Designing a minibinder for ADP-ribosylation/Crystallin J1

A tyrosine on a loop, just beyond the end of a beta strand, is the landmark of this site on ADP-ribosylation/Crystallin J1 from Rhodococcus sp. AW25M09. Our binder is a 65-residue miniprotein. Every structure here is predicted, and every verdict on binding is computed from those structures rather than measured.

The target, possibly one domain of the protein: MRATTLPHGLDVGAAVATTAGRLRADCVIHTVGPRYSPHEDRSELLRSCYARSLALAASMNLKSIAFPLISGGSYGWPMHDAVTQQVVAVKAARPSVELVMLVAYSRESADLTRRLVG

The starting binder: FKILVVSLENNPSSAEKLKKSGNPEAVAEAIAEAVEEAIKRDGDDLFNLQFKKRKKFVILVFVID

The two are predicted to dock like this:
């Protein structure tokens, strides 16, 4: 199967893998998180970002994966909700990778994430 | 599987890059730096050995527009 997937043509909630270039990783997975809307529940699309990325990692026999807080920046997802969706999606996926790293850029976000992970 | 929460409190440059999340390359770089720091500081013997061997250990995921 050719790796012709283009990041610019990627649907919201979808994920594709590329080489890591200069990064100190085995590969990079690209995903498109939904923009937050108070008028439409897009949580399933947000959870899809995590589920599809984990499925790609499993299909490639990768042992670890690191996630930012998807949609938490300029896409406007409220922090508590974004963290909740992240943890729920990862636990629901029951991933076969050995280690999932959830990268938080504030102590508040990290503390909440740790509480929800349990 | 295990879940490790990686905080950027000791890496202000990486935290700033994540806050500028409109640039996928900056996000990927911040994640890579955060993972490397976590390996150096918080790894136990099993965790540290797995990452030192570099056997399909790290995937970076970032949001693209």
């Amino acid at each position: 199967m050719r790796a012709t997937t283009l990041p610019h043509g990627l649907d919201v909630g979808a994920a594709v893998a590329t080489t890591a270039g200069r990064l100190r990783a085995d590969c990079v997975i690209h995903t498109v998180g939904p923009r937050y809307s108070p008028h439409e529940d897009r949580s399933e699309l947000l959870r899809s970002c995590y589920a599809r990325s984990l499925a790609l990692a499993a299909s490639m026999n990768l042992k670890s994966i690191a996630f930012p807080l998807i949609s938490g920046g300029s896409y406007g997802w409220p922090m508590h909700d974004a963290v909740t969706q992240q943890v729920v999606a990862v636990k629901a996926a029951r991933p076969s990778v050995e280690l999932v790293m959830l990268v938080a850029y504030s102590r508040e976000s990290a503390d909440l994430t740790r509480r929800l992970v349990g | 599987f295990k879940i490790l929460v990686v905080s950027l409190e000791n890496n202000p440059s990486s935290a700033e890059k994540l806050k500028k999340s409109g640039n996928p390359e900056a996000v990927a770089e911040a994640i890579a730096e955060a993972v490397e720091e976590a390996i150096k500081r918080d790894g136990d013997d099993l965790f540290n050995l797995q990452f030192k061997k570099r056997k399909k250990f790290v995937i970076l995921v970032f949001v693209i527009d």

In the starting model, the binder's first strand pairs with the target's backbone from Glu98 to Ala104. Binder Leu18 and Lys19 rest against the landmark Tyr105, while binder Glu9 and Glu36 form salt bridges with target Arg107 and Arg24. Each variant is made from the parent sequence, meaning the best design so far, which changes only when a variant beats it. Mutations are always in the binder.

1. Does mutating serine 7 to aspartate and valine 63 to histidine make predicted binding tighter or looser? Ser7 grazes the target around Ala110, and Val63 brushes target Thr31, Val32 and Tyr75. Result: Neither; the variant is predicted to bind about as well, and the parent sequence stays. Asp7 meets target Ala110, and His63 hydrogen-bonds to target His30, Thr31 and Gly33. Binder Phe51 leaves target Leu99 and Met101, which may offset those gains.

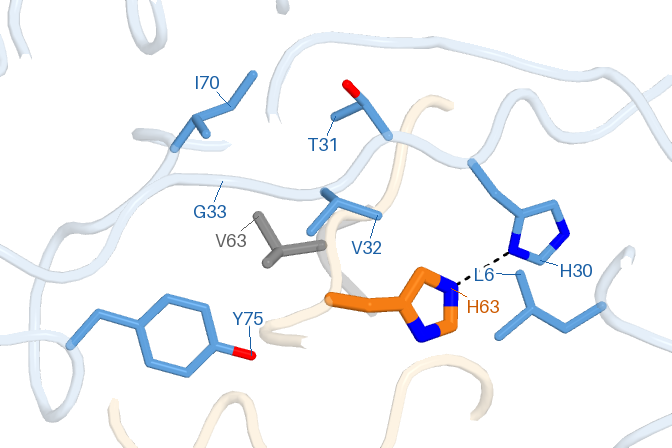
Valine 63 (gray) to histidine (orange), with target residues including His30, Thr31 and Gly33 in blue. Only one of the repeated predictions is pictured each time, with dashes for its possible hydrogen bonds; a bond that most other predictions lack is treated as absent in the text.

2. How would you describe the impact of alanine 15 to arginine with lysine 55 to arginine? The old residues only skim target Tyr105 and Asp26, respectively. Result: Most likely negligible, by the prediction. Arg15 leans on target Tyr105, but Arg55 stays peripheral, and binder Phe51 again loses its hydrophobic partners, perhaps cancelling any benefit.

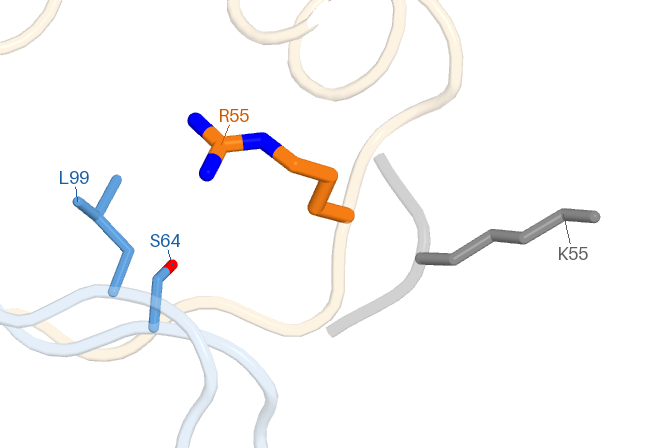
Lysine 55 to arginine, with target Ser64 and Leu99.

3. How does a variant with phenylalanine 1 to methionine and valine 63 to histidine compare with the parent sequence? Phe1 rests on target Pro95, and Val63 has only its glancing contacts. Result: It outperforms the parent in predicted affinity, and both mutations carry forward. Met1 reaches target Val90 and Val100 as well as Pro95, while His63 lies against target Ile70 and hydrogen-bonds to the backbone of Ser71. Flexible methionine may suit that hydrophobic patch better than a rigid ring, though neither mutation is tested alone.

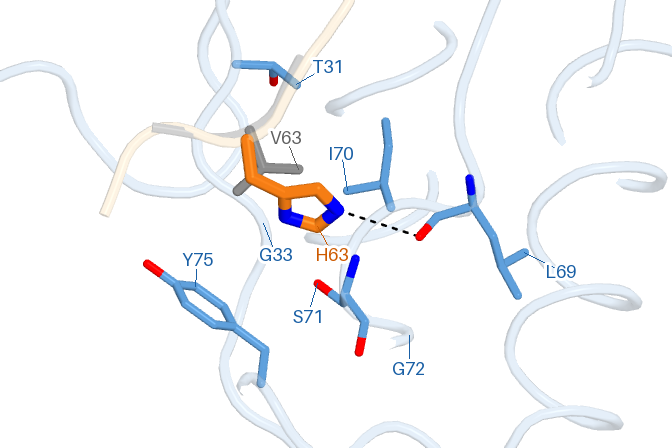
Valine 63 to histidine, with target Ile70, Ser71 and Tyr75.

4. Imagine changing glutamate 9 to serine, phenylalanine 57 to proline and leucine 60 to alanine. On the target, Glu9 touches Arg107, Phe57 meets Asp26, Lys63 and Ser64, and Leu60 pairs with Ile29. How would predicted affinity compare? Result: It is computed to be far lower. The binder shifts, Ser9 finds no steady partner, and Pro57 and Ala60 pair with target Asp26 and Ala66. Removing two large hydrophobic side chains and putting proline in a strand probably contribute.

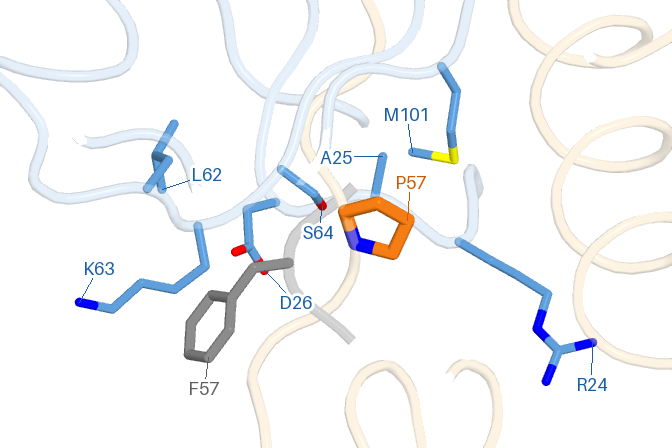
Phenylalanine 57 to proline, with target Asp26, Lys63 and Ser64.

5. Would you expect tighter or looser binding from serine 7 to asparagine, glutamate 9 to serine and phenylalanine 62 to glutamine? On the target, Ser7 grazes Ala110, Glu9 meets Arg107, and Phe62 contacts Val28, His30 and Thr31. Result: Looser, in the prediction. Asn7 touches target Ala110, Ser9 turns to Ser106, and Gln62 hydrogen-bonds to Ser71. Binder Ala15 and Lys19 leave target Tyr105, and the new polar contacts apparently do not repay the losses.

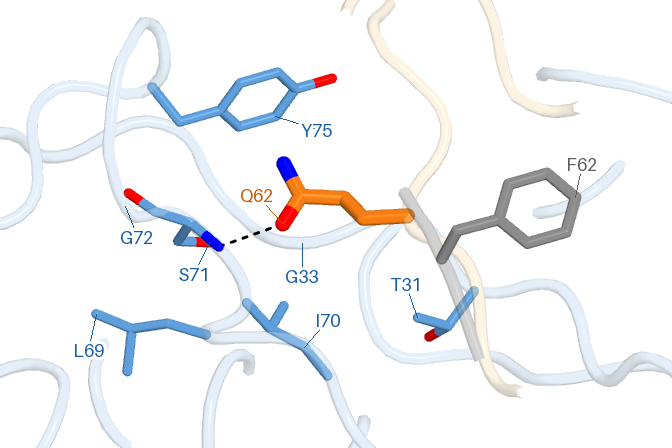
Phenylalanine 62 to glutamine, with target Thr31, Ile70 and Ser71.

6. What is the impact of lysine 2 to arginine, valine 6 to leucine and valine 61 to phenylalanine? Lys2 and Val6 pair with the target's backbone, Val6 also touches its Met101 and Val103, and Val61 nestles among its Ile29, Thr31, Ile65 and Phe67. Result: Strongly negative, as predicted. No reliable bound arrangement emerges, so there are no contacts to read. Larger side chains may crowd the places the valines fill.

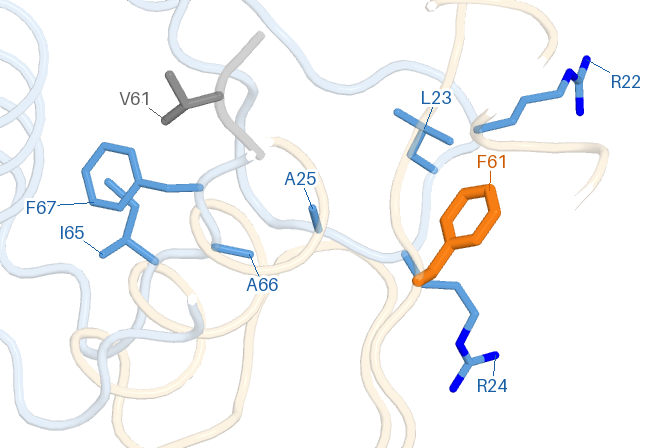
Valine 61 to phenylalanine, laid onto the parent's pose, with target Ile65, Ala66 and Phe67.

7. How does leucine 8 to phenylalanine, with phenylalanine 57 to isoleucine and valine 61 to alanine, compare with the parent sequence? Leu8 touches target Val103 and Tyr105, Phe57 touches Asp26 and Lys63, and Val61 occupies its largely hydrophobic niche. Result: Its predicted affinity falls short. Phe8 keeps leucine's contacts and Ile57 bonds through its backbone to target Asp26, but Ala61 scarcely reaches target Ile29 and Thr31. An underfilled niche is one plausible cause.

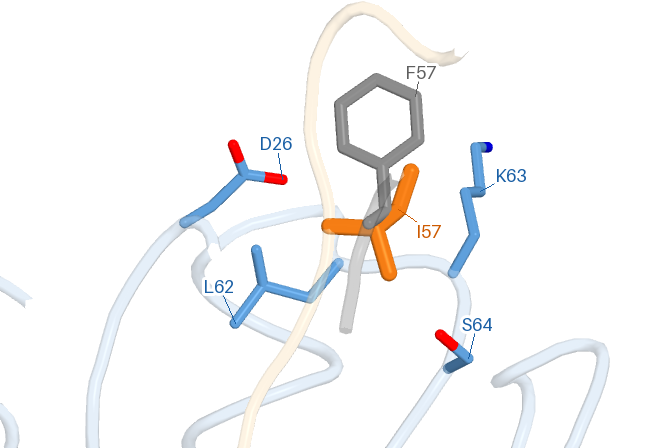
Phenylalanine 57 to isoleucine, with target Asp26, Leu62, Lys63 and Ser64.

8. Picture leucine 8 to methionine, glutamate 9 to histidine and isoleucine 31 to arginine. On the target, Leu8 meets Val103 and Tyr105, Glu9 meets Arg107, and Ile31 meets Pro68. Where would predicted affinity stand? Result: Far lower in the computation, which cannot place the binder with confidence. Forcing a charge into the nonpolar contact at position 31 could be costly, but that is conjecture.

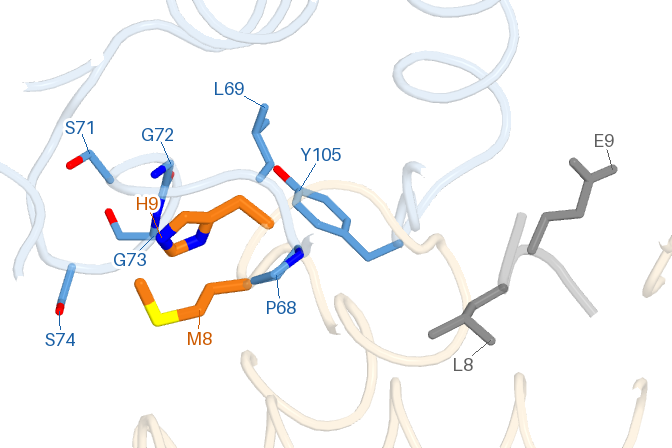
Leucine 8 to methionine and glutamate 9 to histidine, laid onto the parent's pose, with target Pro68, Ser74 and Tyr105.

9. Do lysine 19 to glutamine, lysine 55 to tyrosine and phenylalanine 57 to tyrosine tighten or loosen the modelled grip? Lys19 lies on target Tyr105, Lys55 skims Asp26, and Phe57 meets Asp26, Lys63 and Ser64. Result: Neither; predicted binding is about the same. Gln19 keeps target Tyr105 and adds a backbone bond to Ser74, Tyr55 remains marginal, and Tyr57 touches target Leu62. Keeping an aromatic ring at 57 may explain the tolerance.

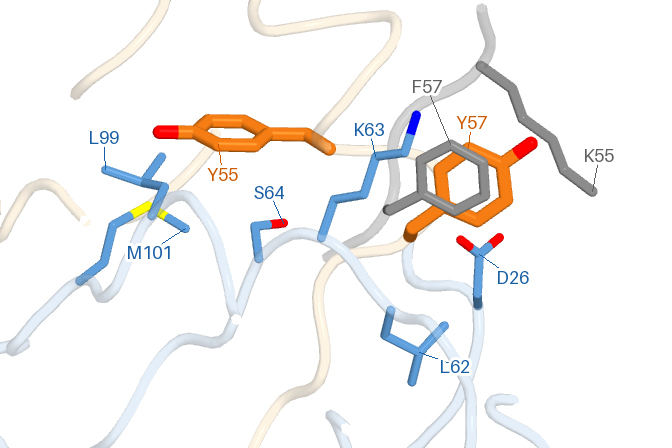
Phenylalanine 57 and lysine 55, each to tyrosine, with target Asp26, Leu62 and Ser64.

10. How would you judge glutamate 9 to serine with aspartate 65 to glutamine? Glu9 touches target Arg107, while Asp65 forms a salt bridge with target Arg35 and a hydrogen bond with Tyr75. Result: Most likely negative for predicted binding. Ser9 touches target Ser106 and Arg107, and Gln65 simply rests on Tyr75. Each mutation removes a negative charge beside a target arginine, so either could be responsible.

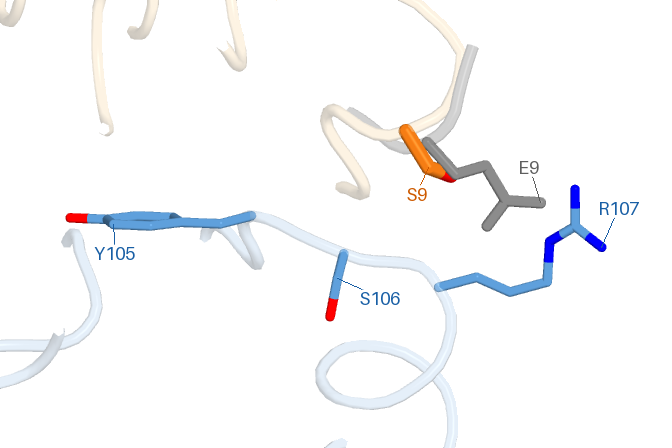
Glutamate 9 to serine, with target Tyr105, Ser106 and Arg107.

11. How does a variant with lysine 19 to valine, serine 21 to threonine and isoleucine 64 to glutamate measure up? On the target, Lys19 touches Tyr105, Ser21 hydrogen-bonds to Ser74, and Ile64 runs along His30 to Val32. Result: It closely matches the parent sequence in predicted affinity. Val19 and Thr21 keep the same partners, while Glu64 turns to target Tyr75 and forms a salt bridge with Arg35, seemingly an even trade.

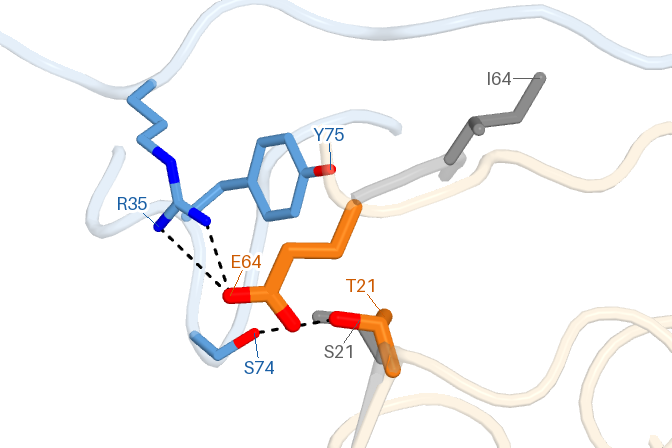
Isoleucine 64 to glutamate and serine 21 to threonine, the old binder laid onto the new pose, with target Arg35, Ser74 and Tyr75.

12. Suppose the mutations are leucine 8 to tyrosine, phenylalanine 62 to leucine and isoleucine 64 to glutamine. Leu8 sits on target Val103 and Tyr105, Phe62 on Val28 and His30, and Ile64 on His30 and Val32. What happens to predicted affinity? Result: It is computed to be far lower. Without a trustworthy model of the complex, contacts cannot say why, though reshaping hydrophobic residues near both ends of the binder may be too disruptive.

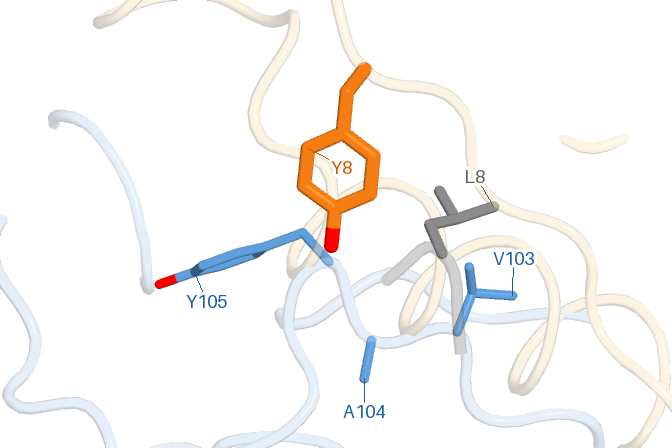
Leucine 8 to tyrosine, laid onto the parent's pose, with target Val103, Ala104 and Tyr105.

13. Is predicted binding tighter or looser with glutamate 9 to alanine and glutamate 25 to aspartate? Glu9 touches target Arg107, while Glu25 has no consistent partner. Result: Much looser, by the prediction. Ala9 touches target Ser106 and Arg107 and Asp25 remains free, but the binder shifts, taking its Ala15 and Lys19 off target Tyr105. The charge at 9 may help position the binder, although aspartate could also weaken the helix around 25.

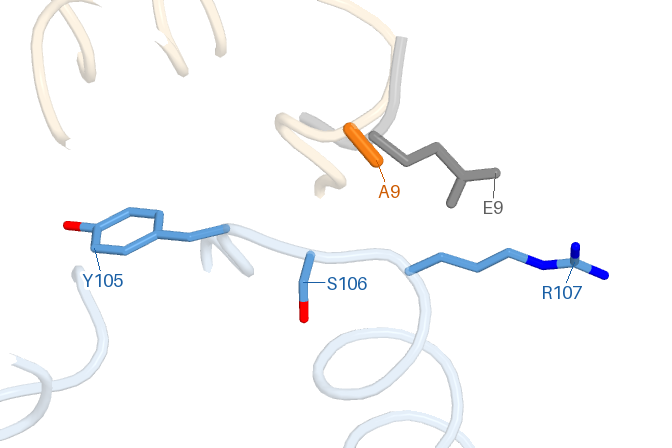
Glutamate 9 to alanine, with target Tyr105, Ser106 and Arg107.

14. What impact would you assign to phenylalanine 47 to isoleucine with isoleucine 64 to valine? Phe47 rests on target Leu99, and Ile64 on His30 and Val32. Result: Probably negligible, as modelled. Ile47 keeps target Leu99, while Val64 merely brushes Tyr75. A new salt bridge from binder Glu29 to target Arg22 may compensate, or position 64 may simply be forgiving.

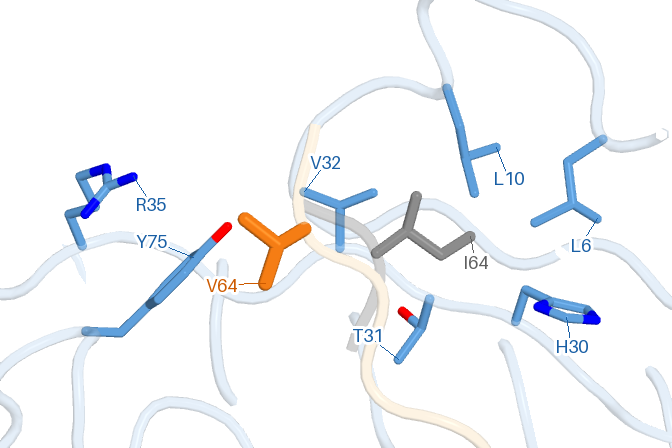
Isoleucine 64 to valine, with target His30, Val32 and Tyr75.

15. How does glycine 22 to threonine, with arginine 54 to alanine and valine 58 to alanine, compare with the parent sequence? Gly22 and Arg54 have no steady partners, and Val58 touches target Ala25. Result: It outperforms the parent in predicted affinity, and all three mutations carry forward. Thr22 lies against target Tyr75 and bonds to it through the backbone, and Ala54 touches target Lys63. Ala58 fits against target Ile29 and Ile65 and pairs with Ser64 and Ala66. Its smaller size may let the second strand settle closer, but the credit belongs to the set.

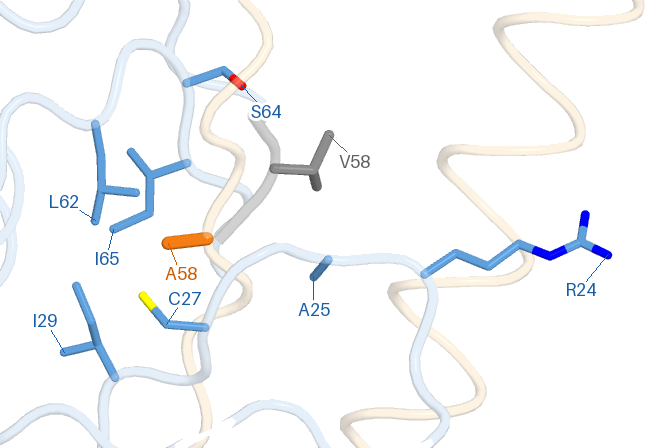
Valine 58 to alanine, with target Ala25, Ile29, Ser64 and Ile65.

16. Imagine this new parent sequence with valine 5 to leucine, alanine 28 to leucine and lysine 56 to histidine. On the target, Val5 meets Ala110, Thr113 and Arg114, Ala28 meets Leu23, and Lys56 contacts Asp26 and Leu62 to Ser64. How would predicted affinity compare? Result: It is computed to be lower. The new residues keep those partners, and Leu28 adds target Val28, but binder Phe51 and Ala54 lose target Met101 and Lys63. Extra bulk may nudge the binder's third helix away.

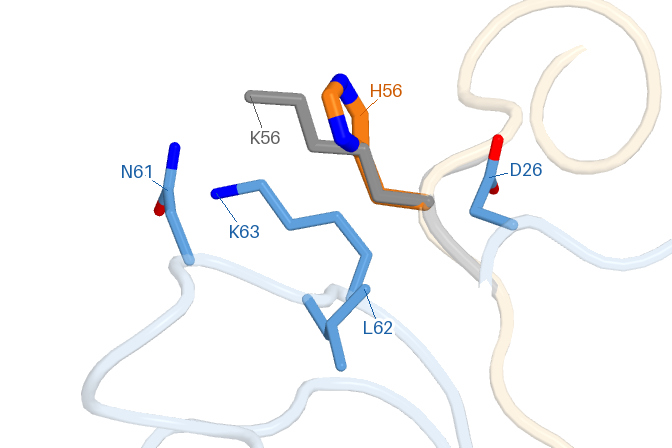
Lysine 56 to histidine, with target Asp26, Leu62 and Lys63.

17. Should we expect tighter or looser binding from glutamate 9 to serine and phenylalanine 57 to proline? Glu9 now forms a salt bridge with target Arg107. Phe57 pairs with target Asp26 and Cys27 and lies among Ala25, Ser64 to Ala66, and Met101. Result: Looser, the prediction says. Ser9 touches target Arg107 without the salt bridge, and Pro57 retains only Asp26, Ser64 and Met101. Proline has neither an aromatic ring nor a backbone NH for pairing, which probably compounds the lost charge.

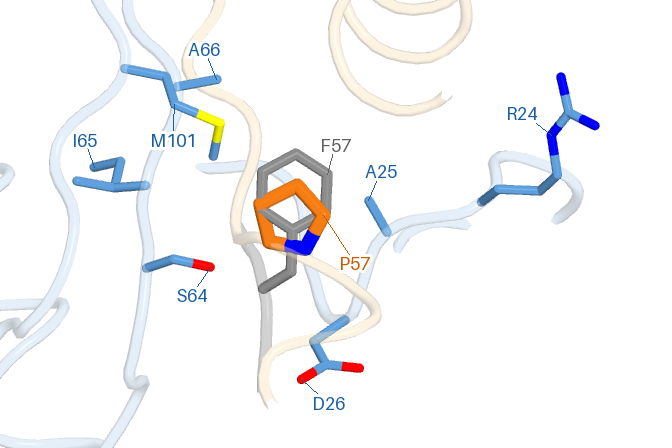
Phenylalanine 57 to proline, with target Ala25, Asp26, Ser64 and Met101.

18. How would you describe the impact of alanine 15 to phenylalanine with phenylalanine 62 to glutamine? Ala15 touches target Tyr105, and Phe62 now sits among target Thr31, Pro68, Ile70, Ser71 and Tyr75. Result: Most likely negative, as computed. Phe15 keeps target Tyr105, though binder Lys19 loses it, and Gln62 holds only target Ile70 and Ser71. A polar amide probably fills this pocket less well than a ring.

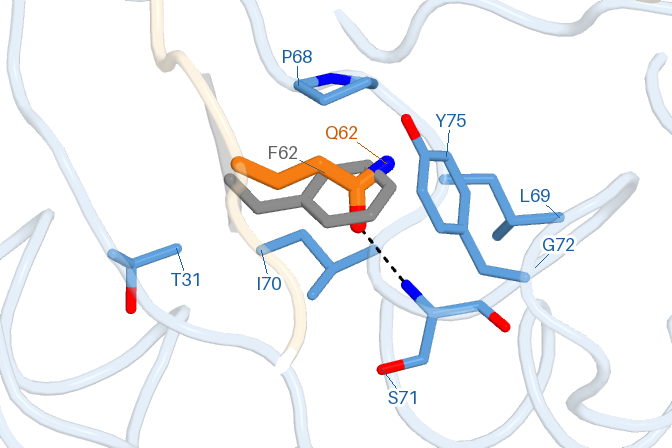
Phenylalanine 62 to glutamine, with target Pro68, Ile70, Ser71 and Tyr75.

The best design is variant 15, predicted to bind far better than the start, with a confidently modelled interface. It carries phenylalanine 1 to methionine, glycine 22 to threonine, arginine 54 to alanine, valine 58 to alanine and valine 63 to histidine.

Its sequence: MKILVVSLENNPSSAEKLKKSTNPEAVAEAIAEAVEEAIKRDGDDLFNLQFKKAKKFAILVFHID

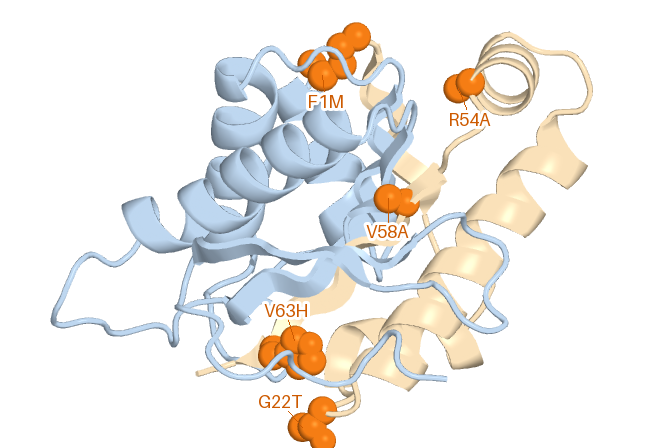
The whole final complex, with the target pale blue, the binder pale orange and side chains that differ from the start as orange spheres.

What, then, does this target want? The predictions favor two binder strands paired with its backbone, one along target residues 98 to 104, the other along 26 to 33 and 64 to 66. Because mutations always come in groups here, preferences at single positions are inferences. In and around the binder's first strand, the models favor flexible Met1, compact valines at 5 and 6, Leu8, and an acidic Glu9 facing target Arg107. In the second, they favor aromatic rings at 57 and 62, a small residue at 58, medium-sized hydrophobic residues at 60 and 61, and hydrogen-bonding His63. Binder Ala15, Leu18 and Lys19 cover target Tyr105, and binder Thr22 meets target Tyr75.

Binder positions 19, 47, 55 and 64 appear to allow some variation. The predictions argue against removing the charge at 9, replacing Leu8, putting proline at 57 or glutamine at 62, resizing Val61, or placing a charge at 31 against target Pro68.